Target, a histone acetyltransferase from Gammaproteobacteria: MIQGVESLPLRYSPILPSEAETQFSVIKEALYSHVEAVFGWDDEFQRQRINNDYQPDWFYWIHDQGERIGLVCYKPYQQAYHVHLLIVFPQYQNQKLRYRVMRDIQDLAIKEERETITLSSFRRNQQAIAFYQRLGYQIADDSEADFVSLALRVTK

Starting minibinder: MEEYKQEFRNLLEEVKEYIKMIGFRPFLDYIRFGEDNIKFATTREDVYSLATFAIAVLDHMVRKKASARTPEGLKVKNYLKGKALELKEKVSQ

Here is the predicted structure of the unmutated complex.
Amino acid sequence: MIQGVESLPLRYSPILPSEAETQFSVIKEALYSHVEAVFGWDDEFQRQRINNDYQPDWFYWIHDQGERIGLVCYKPYQQAYHVHLLIVFPQYQNQKLRYRVMRDIQDLAIKEERETITLSSFRRNQQAIAFYQRLGYQIADDSEADFVSLALRVTK
Amino acid sequence: MEEYKQEFRNLLEEVKEYIKMIGFRPFLDYIRFGEDNIKFATTREDVYSLATFAIAVLDHMVRKKASARTPEGLKVKNYLKGKALELKEKVSQ
């Protein structure tokens, strides 16, 4: 009888200032189709949004056993964590990595005695919405034409 | 510090009215991020960055919309950009 090997924890590291172009390219690759469809993509505006509407310490590279597999952006928000971005590189998808990242954020929220995890998704991105709903997230706001807000309660 | 954050909130409300006047309502969703982010601002640098973002919004509107490029649209844009630049200067002292 062969026992399964437990997965090692994911590791998270900050984005270095020297990595700003790599960060932008990763985000553009992940978001371009949705942003183009809804707003139209503009490189200069999106660079300004990433650099000035987000805080640098909300971004992390995701590592699995020493290999960079994606990027996450999340922030503390009152009694919540809010997830802005969750990106797993195409070659690492379908390996439950998005689930593992969201689980890590949930565990962190519980440890810090936060009540919820919140996020918004493009309405057109039904695959992402279905993914979060399978994790137990519930629609918190469905009133916008282009976005759906979801939330998970992590403590009762 | 709270006075700088309130100055940014006031600026952001005026930018929202400008976006509505120009007629590019989907862009209001981006402004919502600025409203959320000011709640977490704890340093002058945070406010500086958010004011820089407000300028980026205004410049983008001029690039995207002909109504923003009219004399009336440019007058409002320049006024709001001036307020954002003043806030950046205040928090840099």
């Amino acid at each position: 009888m062969i026992q399964g090997v437990e997965s090692l924890p994911l590791r998270y590291s900050p984005i270095l200032p020297s990595e700003a172009e790599t960060q932008f390219s990763v985000i553009k690759e992940a978001l371009y189709s949705h942003v183009e469809a809804v707003f139209g993509w503009d490189d200069e505006f999106q660079r300004q949004r990433i650099n000035n509407d987000y805080q640098p310490d909300w971004f992390y590279w995701i590592h699995d056993q020493g290999e960079r597999i994606g990027l996450v952006c999340y922030k503390p928000y009152q009694q919540a964590y809010h997830v802005h971005l969750l990106i797993v590189f195409p070659q690492y998808q379908n390996q439950k990595l998005r689930y593992r990242v969201m689980r890590d954020i949930q565990d962190l929220a519980i440890k810090e005695e936060r009540e919820t995890i919140t996020l918004s998704s493009f309405r057109r991105n039904q695959q992402a919405i279905a993914f979060y709903q399978r994790l137990g997230y519930q629609i918190a706001d469905d009133s916008e034409a282009d976005f759906v807000s979801l939330a998970l309660r992590v403590t009762k | 510090m709270e006075e700088y954050k309130q100055e940014f909130r006031n600026l952001l409300e005026e930018v929202k009215e400008y976006i509505k006047m120009i007629g590019f309502r989907p862009f209001l969703d981006y402004i919502r991020f600025g409203e959320d982010n000011i709640k977490f601002a704890t340093t002058r640098e945070d406010v500086y960055s958010l004011a820089t973002f407000a300028i980026a919004v205004l410049d983008h509107m001029v690039r995207k919309k002909a109504s923003a490029r009219t004399p009336e649209g440019l007058k409002v844009k320049n006024y709001l950009k001036g307020k954002a630049l003043e806030l950046k200067e205040k928090v840099s002292q």

All structures and effects on binding described here were predicted by a model, and none was measured in the laboratory.

## Variant 1

K39A+F53D was predicted to be very harmful to the starting design, and the model could not place the binder reliably. Binder K39 had only grazed target Y77, whereas F53 had rested against target F45, R49, N52 and D53. Replacing that ring with a carboxylate beside an acidic residue was the likelier cause.

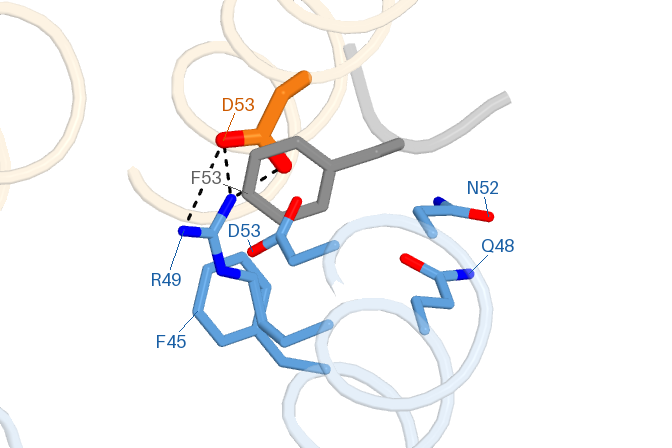
F53D near target F45, R49, N52 and D53, with the old side chain gray, the new one orange and target residues blue. Dashes in these pictures mark polar contacts in a single prediction; the text follows the consensus of the predictions, so the two can differ.

## Variant 2

F33I+G34Y made the starting design much less likely to bind, by the model, and gave no dependable complex. Binder F33 had lain against target H84, and G34 had just reached target D53. A tyrosine may not have fitted in the space left by glycine, although neither mutation was tested alone.

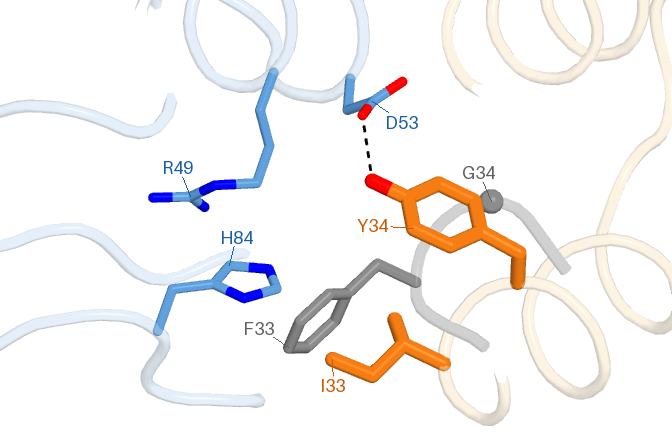
F33I+G34Y with target R49, D53 and H84.

## Variant 3

F33E+D46R was predicted to be very helpful and became the best design so far. Binder position 33 exchanged packing against target H84 for a salt bridge to R49. Binder R46 hydrogen-bonded to target Q55 and the backbone of N52 and D53, where aspartate had merely brushed Q55. Together, these polar contacts apparently outweighed those lost by binder Y30.

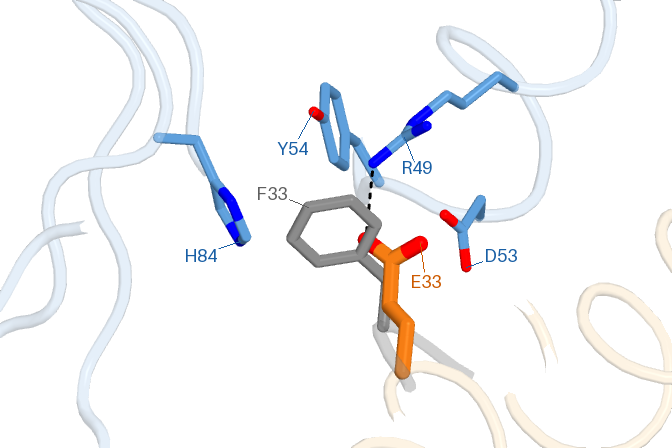
F33E among target R49, D53, Y54 and H84.

## Variant 4

By the model, S49Y+V57Y was far less likely to bind than the best design so far. The tyrosines kept the same target partners, N52 and F45 respectively, but binder D36 lost its hydrogen bond to target Y77, and binder H60 left target D42. The larger rings may have shifted the binder.

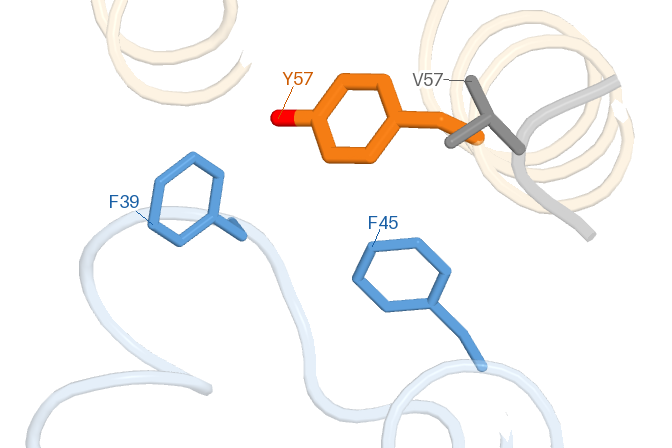
V57Y beside target F39 and F45.

## Variant 5

D36F+R46Y was predicted to be strongly harmful, leaving the binder's placement uncertain. Binder D36 had hydrogen-bonded to target Y77, and R46 to target Q55 and the nearby backbone. The aromatic replacements probably could not reproduce this network.

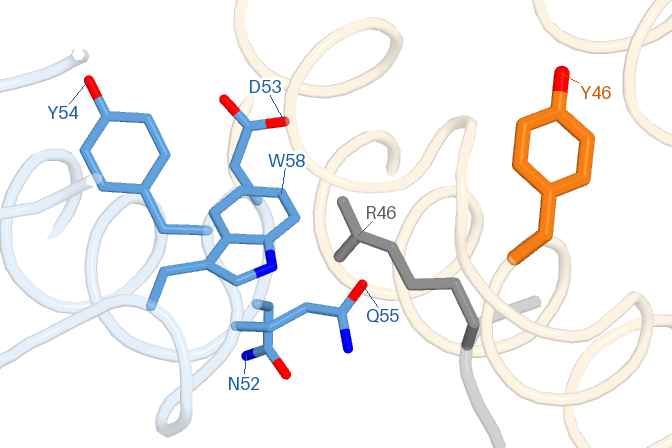
R46Y, with the variant overlaid on the earlier design's pose, near target N52, D53 and Q55.

## Variant 6

With R46Q+K64R, the model found binding less likely. Binder Q46 still touched target Q55 but made none of arginine's hydrogen bonds. A new bond from binder R64 to the backbone of target F39, along with restored contacts at binder Y30, apparently did not compensate.

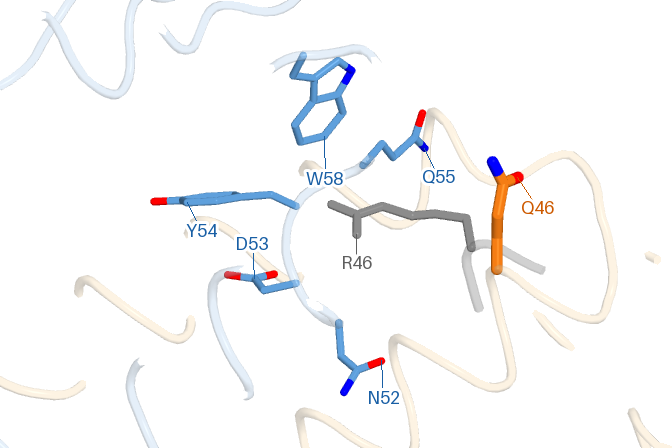
R46Q with target N52, D53 and Q55.

## Variant 7

D29F+G34L was predicted to be helpful, and both mutations were carried forward. Binder F29 removed a negative charge near target E144, kept the contact with F147 and added one with F39; binder L34 only skimmed target D53. Binder F24, F27 and Y30 also closed around target F39, so reduced repulsion and better hydrophobic burial were plausible explanations.

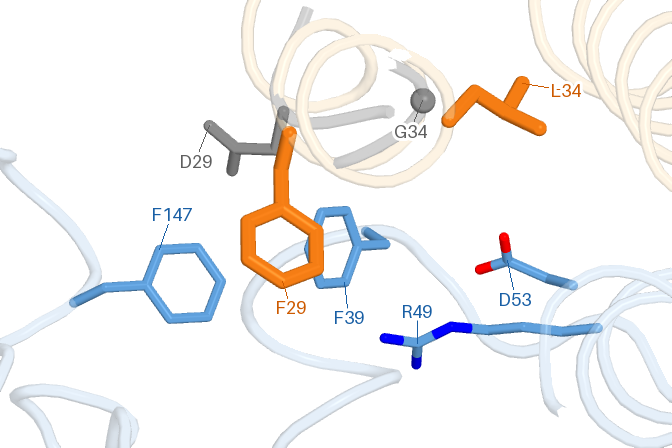
D29F+G34L with target F39, R49, D53 and F147.

## Variant 8

P26A+V57L was harmless in the prediction but brought no gain and was not kept. Binder A26 still met target F39, and L57 still met target F45, suggesting that both sites accepted modest changes in nonpolar shape.

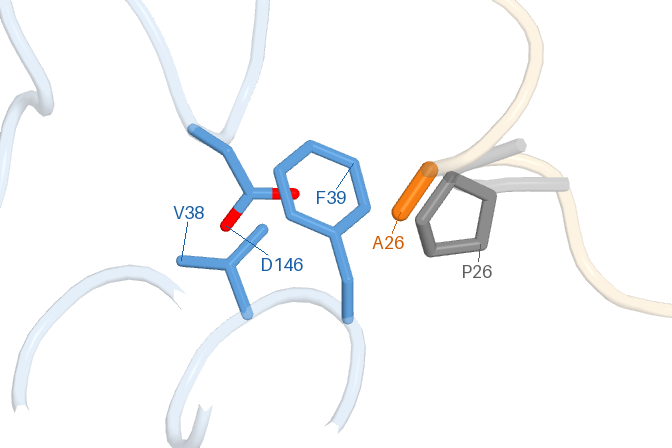
P26A near target V38, F39 and D146.

## Variant 9

The model rated E33L+R46K much less likely to bind. Binder L33 lost the salt bridge to target R49, and K46 lost the bonds to the backbone of target N52 and D53. Binder D36 also parted from target Y77. Lysine preserved the charge, but perhaps could not span backbone carbonyls as arginine's guanidinium group had.

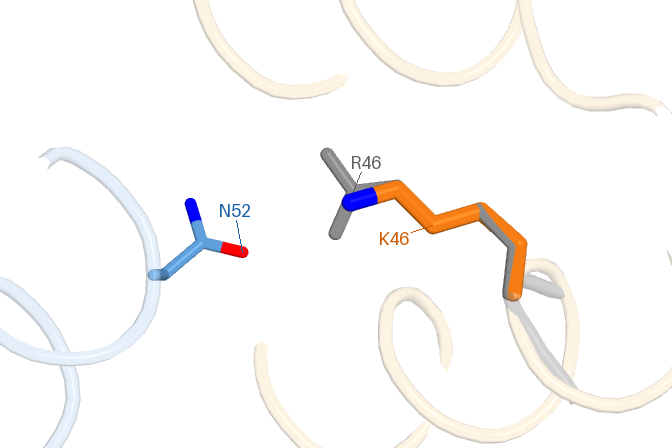
R46K beside target N52, with the old binder overlaid on the new pose.

## Variant 10

Y30L+F53E was predicted to be harmful. Binder L30 retained tyrosine's packing but not its hydrogen bond to target Q46. Binder E53 bonded to the backbone of target R49 while giving up contact with F45, Q48 and D53. As in variant 1, an acid seemed poorly suited to binder position 53.

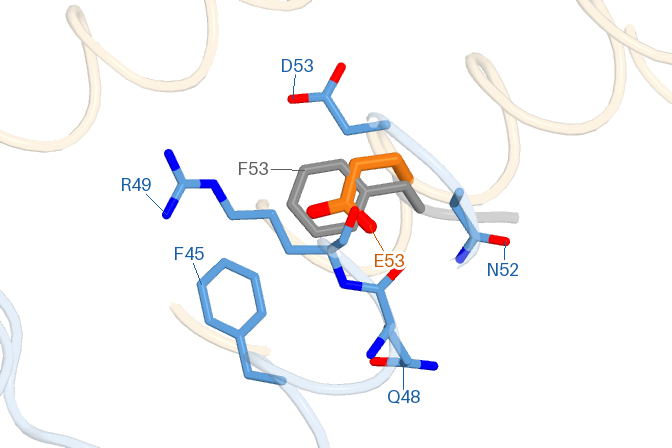
F53E with target F45, Q48, R49, N52 and D53.

## Variant 11

E33H+H60F left the design about as likely to bind, by the model, and was not adopted. Binder H33 traded the salt bridge with target R49 for packing against H84, while binder F60 kept histidine's contacts with target D42 and F45. The salt bridge therefore appeared dispensable in this setting.

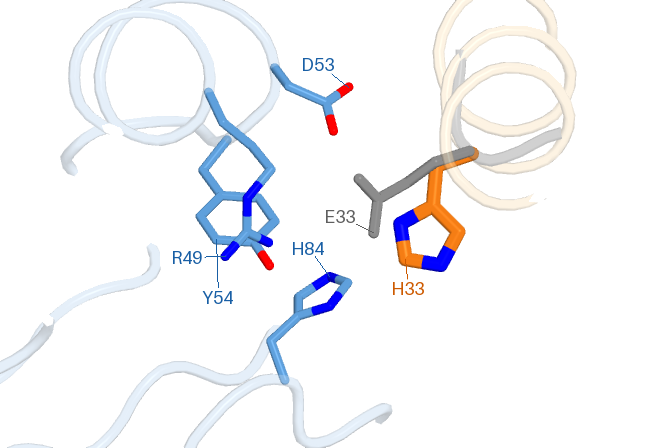
E33H among target R49, D53, Y54 and H84.

## Variant 12

F27M+F40E, predicted to be helpful, became the best design so far. Binder M27 stayed against target F39, and E40 kept target Y77 but released Q78. These local contacts did not explain the gain. It may have arisen elsewhere, as binder R25 formed a salt bridge with target E144 and binder H60 bonded to the backbone of target F39.

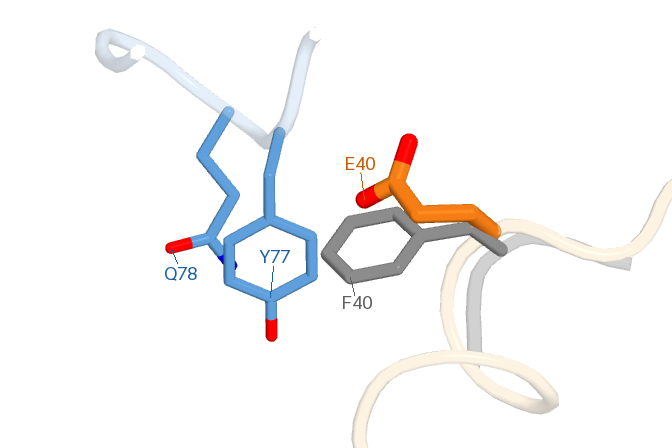
F40E next to target Y77 and Q78.

## Variant 13

K39H+F53V was predicted to be harmless and was not retained. Binder H39 hydrogen-bonded to target Q78 instead of Y77. Binder V53 touched only target N52 and D53, so the full reach of phenylalanine seemed unnecessary when the replacement was nonpolar.

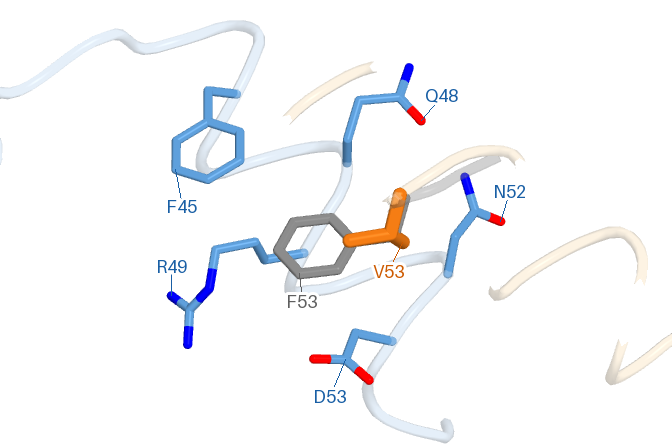
F53V near target F45, Q48, R49, N52 and D53.

## Variant 14

The modelled likelihood of binding hardly changed with F24Q+Y30R, which was set aside. Binder Q24 largely withdrew from target F39. Binder R30 lost target F45 and Q46 and brought a positive charge near R49. New packing, including binder M27 against target F45, may have offset these costs.

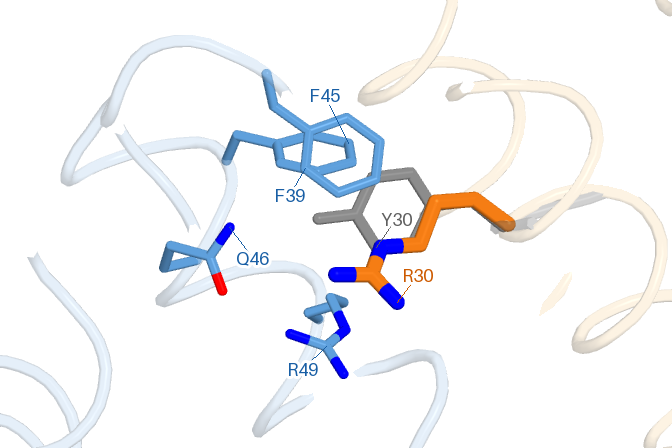
Y30R with target F39, F45, Q46 and R49.

## Variant 15

R25H+V57M was harmless by prediction and did not displace the best design so far. Binder H25 gave up the salt bridge to target E144, while M57 maintained packing against target F45. This argued against that bridge being the sole source of the gain in variant 12.

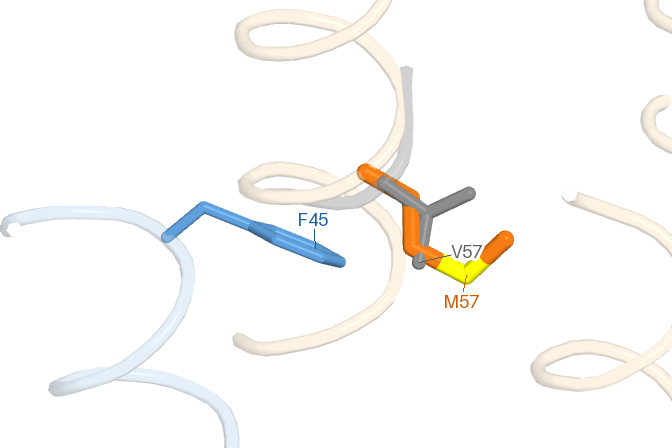
V57M beside target F45.

## Variant 16

E33K+N37L made binding far less likely, according to the model. Binder K33 paired with target D53 instead of R49, and binder L37 lost asparagine's hydrogen bonds to target D53 and K75. Bonds to target Q46, Y77 and E144 also disappeared, suggesting a wider disturbance of the polar network.

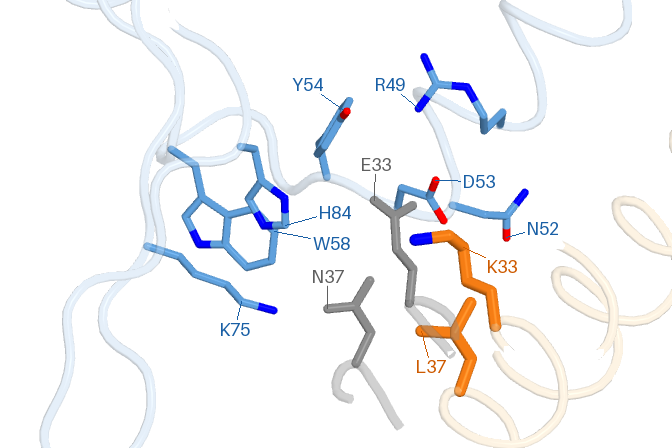
E33K+N37L with target R49, N52, D53, Y54 and K75.

## Variant 17

N37E+H60N was predicted to be harmless but was not carried forward. Binder E37 replaced asparagine's hydrogen bonds with a salt bridge to target K75 and packing against W58. Binder N60 lost its bonds to the target backbone but stayed against F45. Keeping a polar partner for target K75 may have made the exchange tolerable.

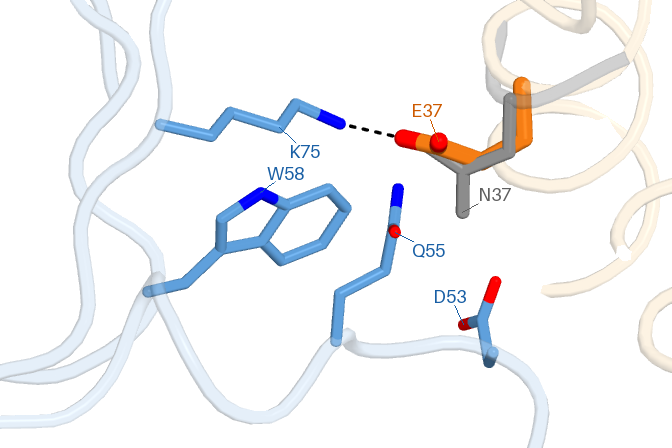
N37E near target D53, Q55, W58 and K75.

## Variant 18

The prediction for E33W+K64W was that it would be very harmful. Binder W33 contacted target N52 and D53 instead of bonding to R49 and Y54. Binder W64 spread over target E36, F39 and G40 but lost the bond to the W41 backbone. The bulky rings may have displaced the binder, whose D36 also left target Y77.

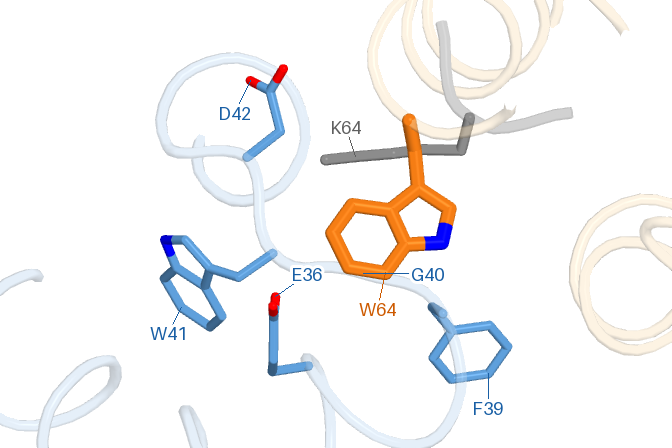
K64W with target E36, F39, G40 and W41.

## What the predictions favored

The best design overall was variant 12, which carried F27M+D29F+F33E+G34L+F40E+D46R and was much more likely to bind than the starting design, by the model.

Its sequence: MEEYKQEFRNLLEEVKEYIKMIGFRPMLFYIRELEDNIKEATTRERVYSLATFAIAVLDHMVRKKASARTPEGLKVKNYLKGKALELKEKVSQ

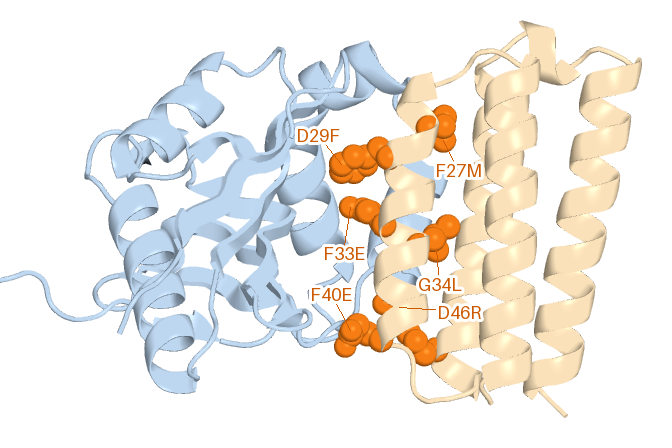
The whole final complex, with the target pale blue, the binder pale orange and side chains that differ from the start as orange spheres.

Because mutations came in pairs, the preferences at single positions were inferred. The predictions favored nonpolar cover for target F39 and F147, including phenylalanine at binder position 29. Against the target helix running from F45 to D53, they favored phenylalanine or valine at binder position 53 and valine, leucine or methionine at 57. Binder positions 24, 25, 26, 39 and 60 tolerated substitution.

The favored polar contacts came from binder R46 to the backbone of target N52 and D53, from binder D36 to target Y77, and from asparagine or glutamate at binder position 37 to target K75. Glutamate or histidine suited binder position 33, between target R49 and H84.

The binder changes to avoid, on these predictions, were replacement of R46, an acid at 53, a hydrophobic residue at 36 or 37, an aliphatic residue, lysine or tryptophan at 33, and large aromatic rings at 34, 49, 57 or 64.